Changing a nanobody against a bacterial DUF2442 protein

The target is a DUF2442 domain-containing protein from bacteria.

Target sequence: MNPRVKAVKARDDYKLEITFSNGEVGMYDCSPLLNFGVFTELKDKIYFQQARAAHGTVVWPHEQDICPDTSYLDSVKIKKSPNKSLQRTGTKSRASTEFCRSAK

Starting nanobody, numbered sequentially along the chain: EVKLVESGGGLVQPGGSLRLSCAASGSISIFQIMGWYRQTPGKQRDLVADILSSGRTAYGDSVKGRFTISRDNTKNTVYLQMNSLKPEDTAVYYCYGFRHRHGQYWGQGTQVTVSS

A model of the two together, with the target as the first chain:
């Protein structure tokens, strides 16, 4: 099971700095999402900055969320915890077809 | 490459119902978001409804309470149940999907006409 979102900090360039449950920190780029569906509301930077961690992922006030697995797998890792929990490589080595499973 | 094909459009009287289907040529579990836009001539596409990978749904204000989006992963199909249809719902309805890092997918559209 991939690490879950523990904390999030929205930047002013449509990127999220995400702290994961295993202590890793990643940068998730939301800019490709901004033209689709309810994610178009994220173009408002004041609204975008209301991102919060909930239910193991990133959520906005009008119930936009991102896939928990892709929040981790598609983030560019920028720092790691010195005391990380080990994650089995098989749980995150799947092709993109299983990246958008619901978090439990 | 996954292709999206809409069906179920047609002519219906006000107050009537239609169910649109969006069949994918591959697994729909790959999409961060899937849903429906509609377009009338000379206007931009408007969001109708979408469903996120988590299963959460959202609706445009003008269709809330009348339309329901759902998905069936075993049939690789997204549905739009449209009830209490109004002449203002007349449009071409487009199925769409978005896959992070892979891009956008659009169907060819299906016409819905609500007229007495």
């Amino acid at each position: 099971m991939n690490p879950r979102v523990k904390a999030v900090k929205a930047r002013d360039d449509y990127k999220l700095e995400i702290t994961f449950s295993n202590g890793e920190v990643g940068m998730y780029d939301c800019s490709p999402l901004l033209n689709f569906g309810v994610f178009t509301e994220l173009k408002d930077k004041i609204y975008f900055q209301q991102a919060r961690a909930a239910h193991g992922t990133v959520v906005w006030p009008h119930e936009q969320d991102i896939c928990p697995d892709t929040s981790y797998l598609d983030s560019v890792k920028i720092k790691k915890s010195p005391n990380k929990s080990l994650q089995r490589t098989g749980t995150k080595s799947r092709a993109s077809t299983e990246f958008c499973r619901s978090a439990k | 490459e996954v292709k999206l094909v809409e069906s179920g459009g047609g002519l219906v009287q006000p107050g009537g119902s239609l169910r649109l289907s969006c069949a994918a040529s591959g697994s729909i579990s790959i999409f961060q978001i899937m849903g429906w836009y509609r377009q009338t001539p000379g206007k931009q596409r408007d969001l109708v409804a979408d469903i996120l990978s988590s299963g959460r749904t959202a609706y445009g204000d003008s269709v809330k309470g009348r339309f329901t989006i759902s998905r069936d992963n075993t049939k690789n199909t997204v549905y739009l149940q449209m009830n209490s249809l109004k002449p203002e719902d007349t449009a071409v309805y487009y199925c769409y999907g978005f896959r992070h890092r892979h891009g956008q997918y659009w169907g060819q559209g299906t016409q819905v006409t609500v007229s007495s």

All structures and binding outcomes here are computed predictions, and none has been measured.

In the H100R mutant, predicted recognition of the target is poorer than in the starting design, our first baseline. The binder's H100, in CDR3, rests against target Y28 and hydrogen bonds to target D74 and the backbone of D29. Arginine might seem a natural partner for those aspartates, but the mutant cannot be placed reliably on the target, so the cause is unclear.

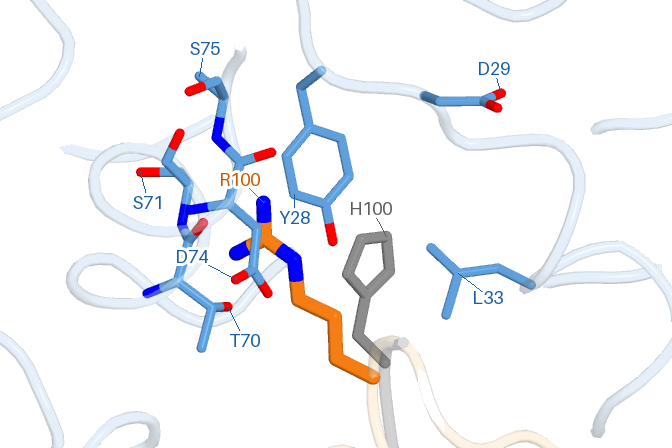
H100R laid onto the earlier pose, with the old side chain gray, the new one orange, and target Y28, D29, L33, T70, S71, D74 and S75 blue. In every panel, a dashed line is a polar contact in that particular model; a bond that most other predictions lack is treated as absent in the text.

The modelled interaction of the S53P mutant gains strength over the baseline. Serine and proline both touch target C100 from this CDR2 position, but proline restricts the backbone and may steady the loop. Contacts shift around it: binder D50 and A58 pick up contacts with target G37 as framework Y37 and L47 lose theirs, and binder R56 trades a salt bridge with target E63 for a hydrogen bond to the H62 backbone. S53P joins the baseline.

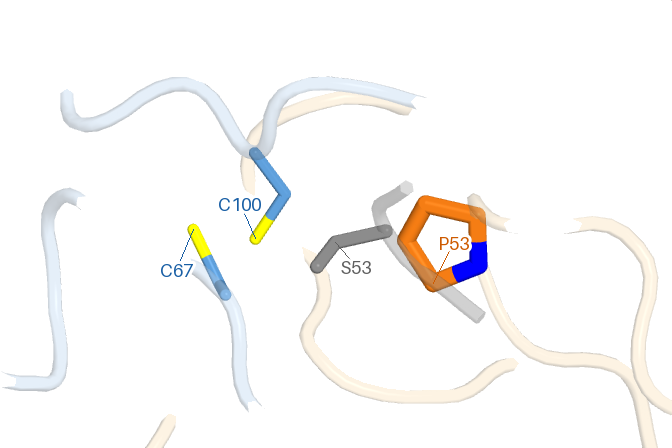
S53P beside target C67 and C100.

Think of L52T as a downgrade to predicted binding. The CDR2 leucine lies against target V38, F39 and Q64, while threonine reaches only V38 and F39. A shorter, more polar side chain probably covers this greasy patch less well, and leucine stays.

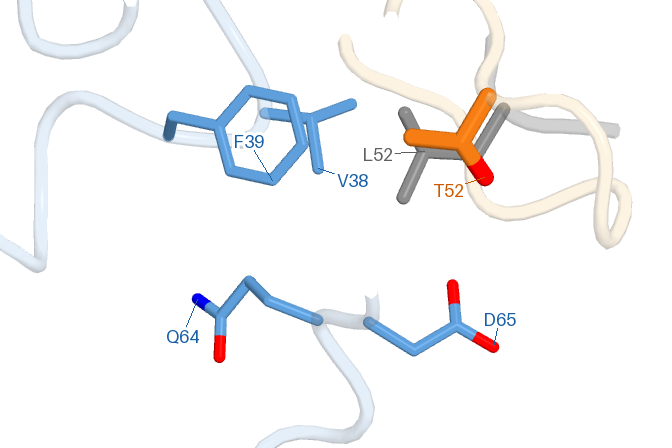
L52T with target V38, F39, Q64 and D65.

With I30G, recognition is expected to fall below the baseline. The CDR1 isoleucine only grazes target T97 and E98, yet replacing it costs the neighboring binder S29 its backbone hydrogen bond with target C100. Glycine may leave the loop too flexible to hold that pairing.

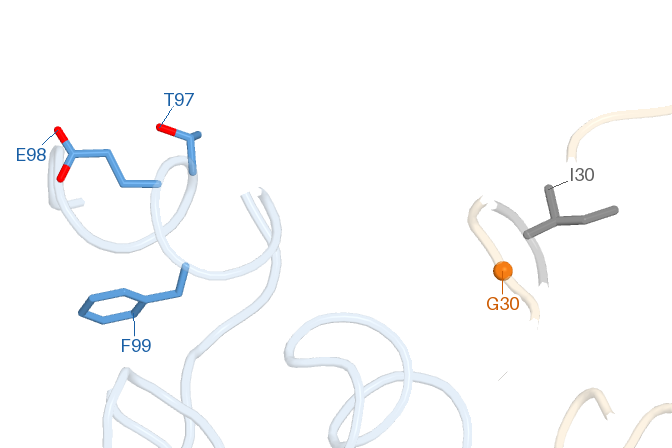
I30G near target T97, E98 and F99.

The S29L mutant makes a stronger predicted interaction than the baseline. Both residues sit against target F99 and make the backbone hydrogen bond from CDR1 to target C100. Leucine likely offers the aromatic ring more nonpolar surface than serine does, and the change is carried forward.

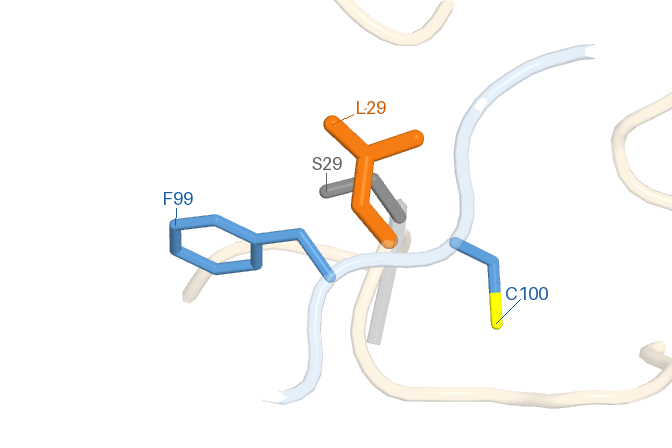
S29L beside target F99 and C100.

A58E amounts to a large downgrade in computed binding. The small CDR2 alanine fits against target G37 and V38. Glutamate makes its own hydrogen bond to the V38 backbone, but binder D50 loses its bonds to both target residues. A second, longer acid seems to crowd out the one already there.

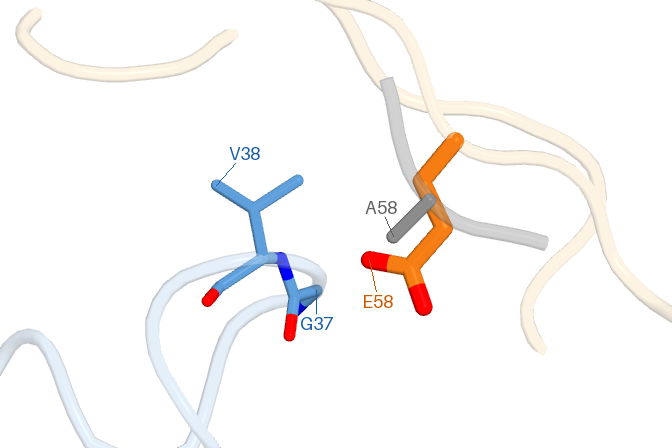
A58E with target G37 and V38.

In the R99W mutant, predicted recognition is about equal to the baseline. The CDR3 arginine forms a salt bridge with target E98, whereas tryptophan merely brushes target D74. Either the bridge is worth little or new contacts offset its loss, such as a hydrogen bond from binder Q32 to D74. The baseline keeps arginine.

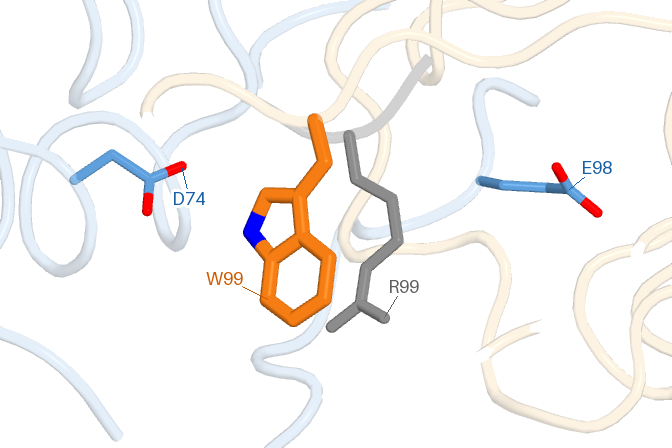
R99W near target D74 and E98.

The modelled interaction of P53K loses a great deal of strength against the baseline. Lysine leans on target C67 where proline met C100, and binder Q32 switches its hydrogen bond from target T70 to Y28. A long, charged side chain appears to suit this CDR2 site much less than a compact ring.

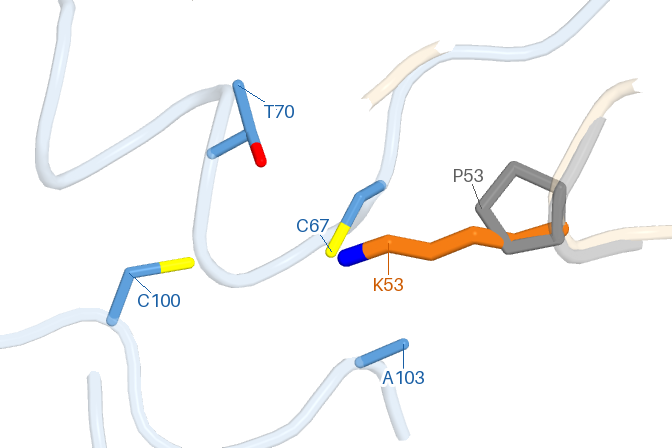
P53K among target C67, T70, C100 and A103.

Think of D50S as a severe setback for predicted binding. This CDR2 aspartate hydrogen bonds to the backbone of target G37 and V38, and a carboxylate is well suited to accepting bonds from neighboring backbone amides. Serine is probably too short to do the same, though the mutant's placement is too uncertain to show it.

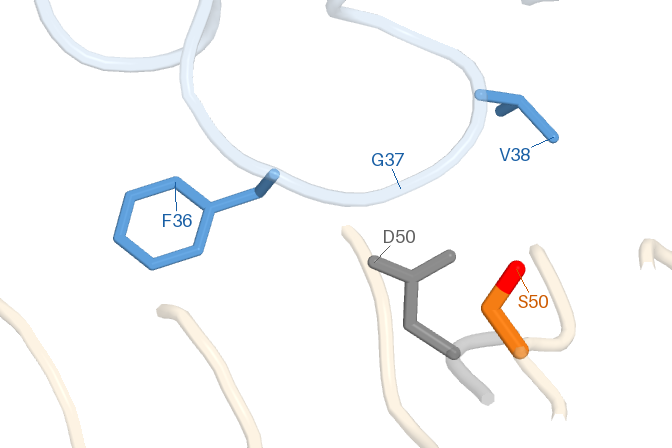
D50S with target F36, G37 and V38.

Recognition by the F98Y mutant is computed to be about level with the baseline. The CDR3 phenylalanine touches target P32, L33 and F36, and tyrosine keeps the last two. The ring seems to do the useful work with or without a hydroxyl, so the change is not adopted.

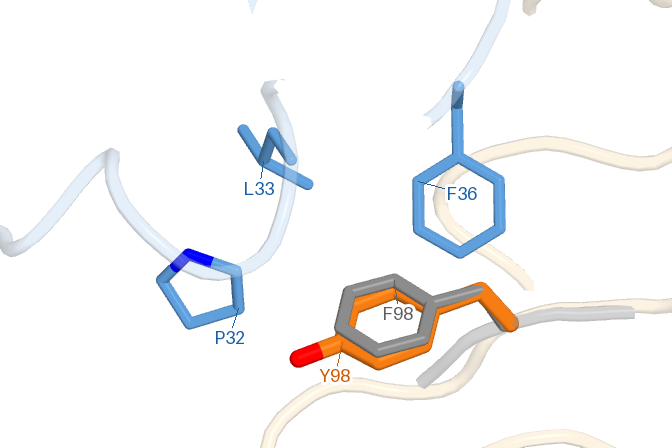
F98Y beside target P32, L33 and F36.

The Y96R mutant interacts more weakly than the baseline in the prediction. Both side chains meet target F36 from CDR3, but arginine puts a flexible, charged group where two aromatic rings were in contact. That may unsettle the surroundings, since binder I33 loses target V38 and binder D50 loses its bond to target G37.

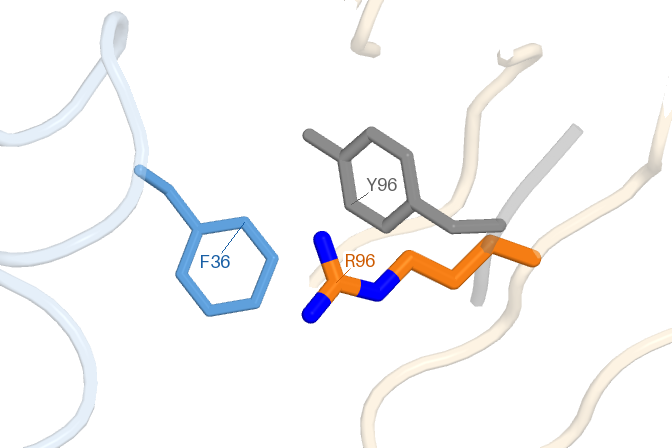
Y96R next to target F36.

I30S is a large downgrade to expected binding. In the current baseline, this CDR1 isoleucine rests on target F99, while serine only skims target C100. Binder I33 also lets go of target V38, and binder D50 of target G37. Together with the glycine result, this suggests that hydrophobic bulk here helps seat the wider interface.

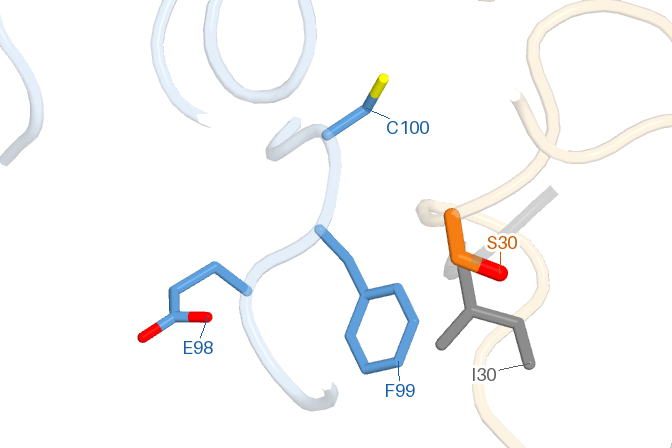
I30S near target E98, F99 and C100.

With I33M, predicted recognition is poorer than in the baseline. Either CDR1 residue contacts target F36, V38 and F39, so the contacts alone do not explain the drop. The stiffer, branched isoleucine may simply fit better.

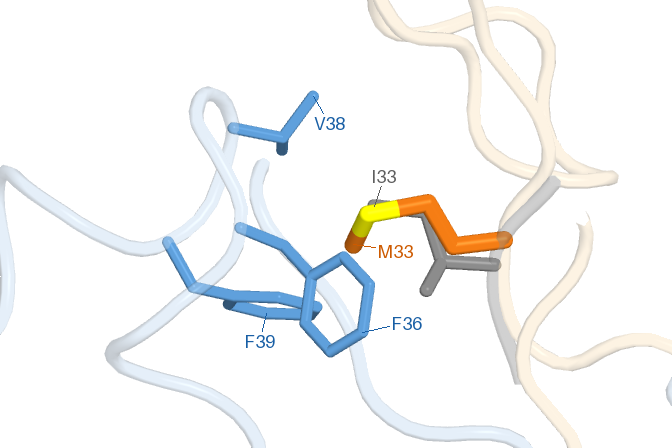
I33M with target F36, V38 and F39.

The modelled interaction of S27T keeps roughly the strength of the baseline. Serine and threonine both touch target F99 from CDR1, and the extra methyl group apparently adds little. Serine stays.

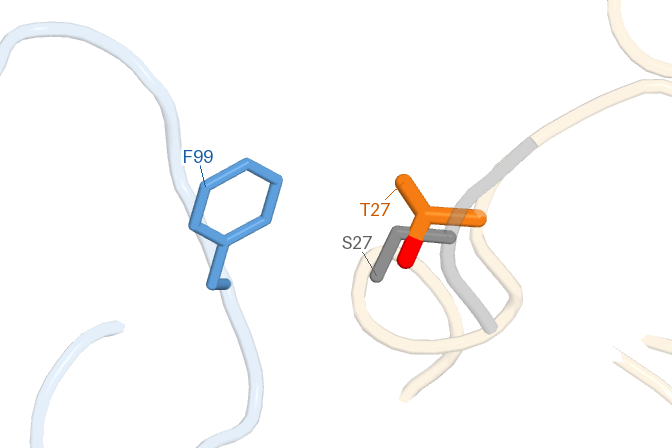
S27T next to target F99.

Think of R56F as an upgrade to predicted binding. The CDR2 arginine lies along target E63 and hydrogen bonds to the H62 backbone. Phenylalanine gives up that bond but spreads across target V38, H62, E63 and Q64. Arginine had already lost its salt bridge, so broader packing plausibly outweighs what it still supplied. R56F enters the baseline.

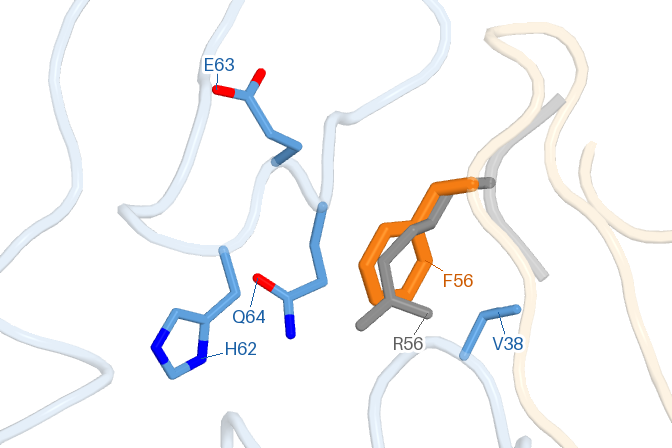
R56F among target V38, H62, E63 and Q64.

In the I51A mutant, computed recognition is far poorer than in the baseline. Both residues have only a glancing contact with target V38, which leaves the loss unexplained at the interface. This position usually faces into a nanobody's core, so isoleucine may support CDR2 from behind.

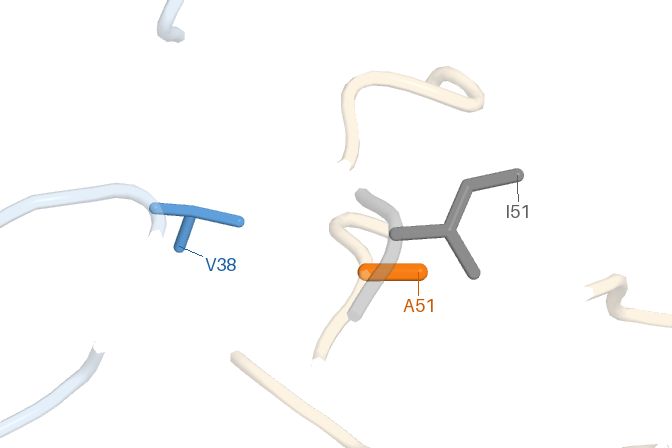
I51A near target V38.

The H100L mutant holds about the same predicted strength as the baseline. By now the binder's histidine engages just target D74. Leucine cannot keep that hydrogen bond, but it nestles against target Y28, P32 and D74, which looks like an even trade. The change is not kept.

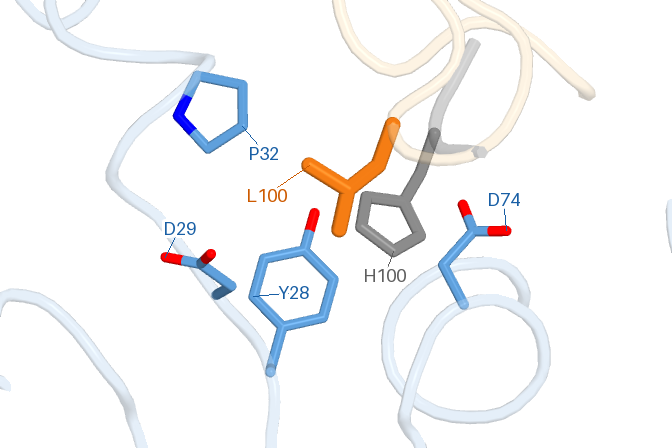
H100L, with the old binder laid onto the new pose, beside target Y28, D29, P32 and D74.

H100S comes out as an upgrade to modelled binding. Serine keeps the hydrogen bond to target D74 without histidine's packing against it, and binder Q104 loses touch with target F36. Lost contacts do not readily explain a gain, though a small side chain may let CDR3 make the bond with less strain. The change is kept.

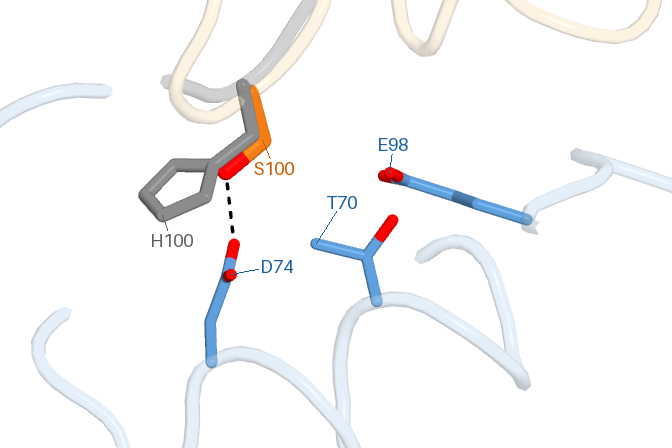
H100S with target T70, D74 and E98.

The best design overall is S29L/S53P/R56F/H100S. It is predicted to bind far better than the starting nanobody, and its interface is modelled with confidence.

Final sequence: EVKLVESGGGLVQPGGSLRLSCAASGSILIFQIMGWYRQTPGKQRDLVADILPSGFTAYGDSVKGRFTISRDNTKNTVYLQMNSLKPEDTAVYYCYGFRSRHGQYWGQGTQVTVSS

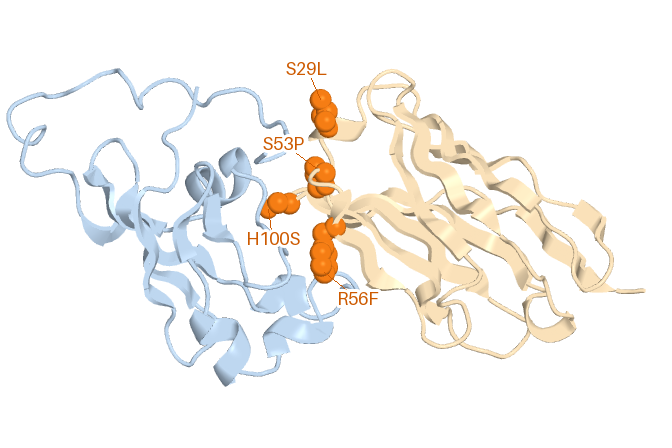
The final complex, with the target pale blue, the binder pale orange and the side chains of S29L/S53P/R56F/H100S as orange spheres.

The predictions favor a binder that grips the target's loop from F36 to F39 with both hydrogen bonds and hydrophobic packing. Binder D50 bonds to its backbone, with a small A58 leaving room alongside. Around that loop, the binder does best with branched hydrophobic side chains at I33 and L52 and aromatic rings at F56 and Y96, while either phenylalanine or tyrosine serves at position 98.

Near target F99 and C100, the predictions favor hydrophobic binder residues L29 and I30, a backbone hydrogen bond from position 29, and proline at 53. Facing target D74, serine is the best residue tried at binder position 100, and the adjacent R101 forms salt bridges with target D74 and E98.

The binder changes to avoid, by these predictions, are shrinking I30, D50, I51 or L52, swapping I33 for methionine, and introducing long charged side chains such as lysine at 53, glutamate at 58, or arginine at 96 or 100.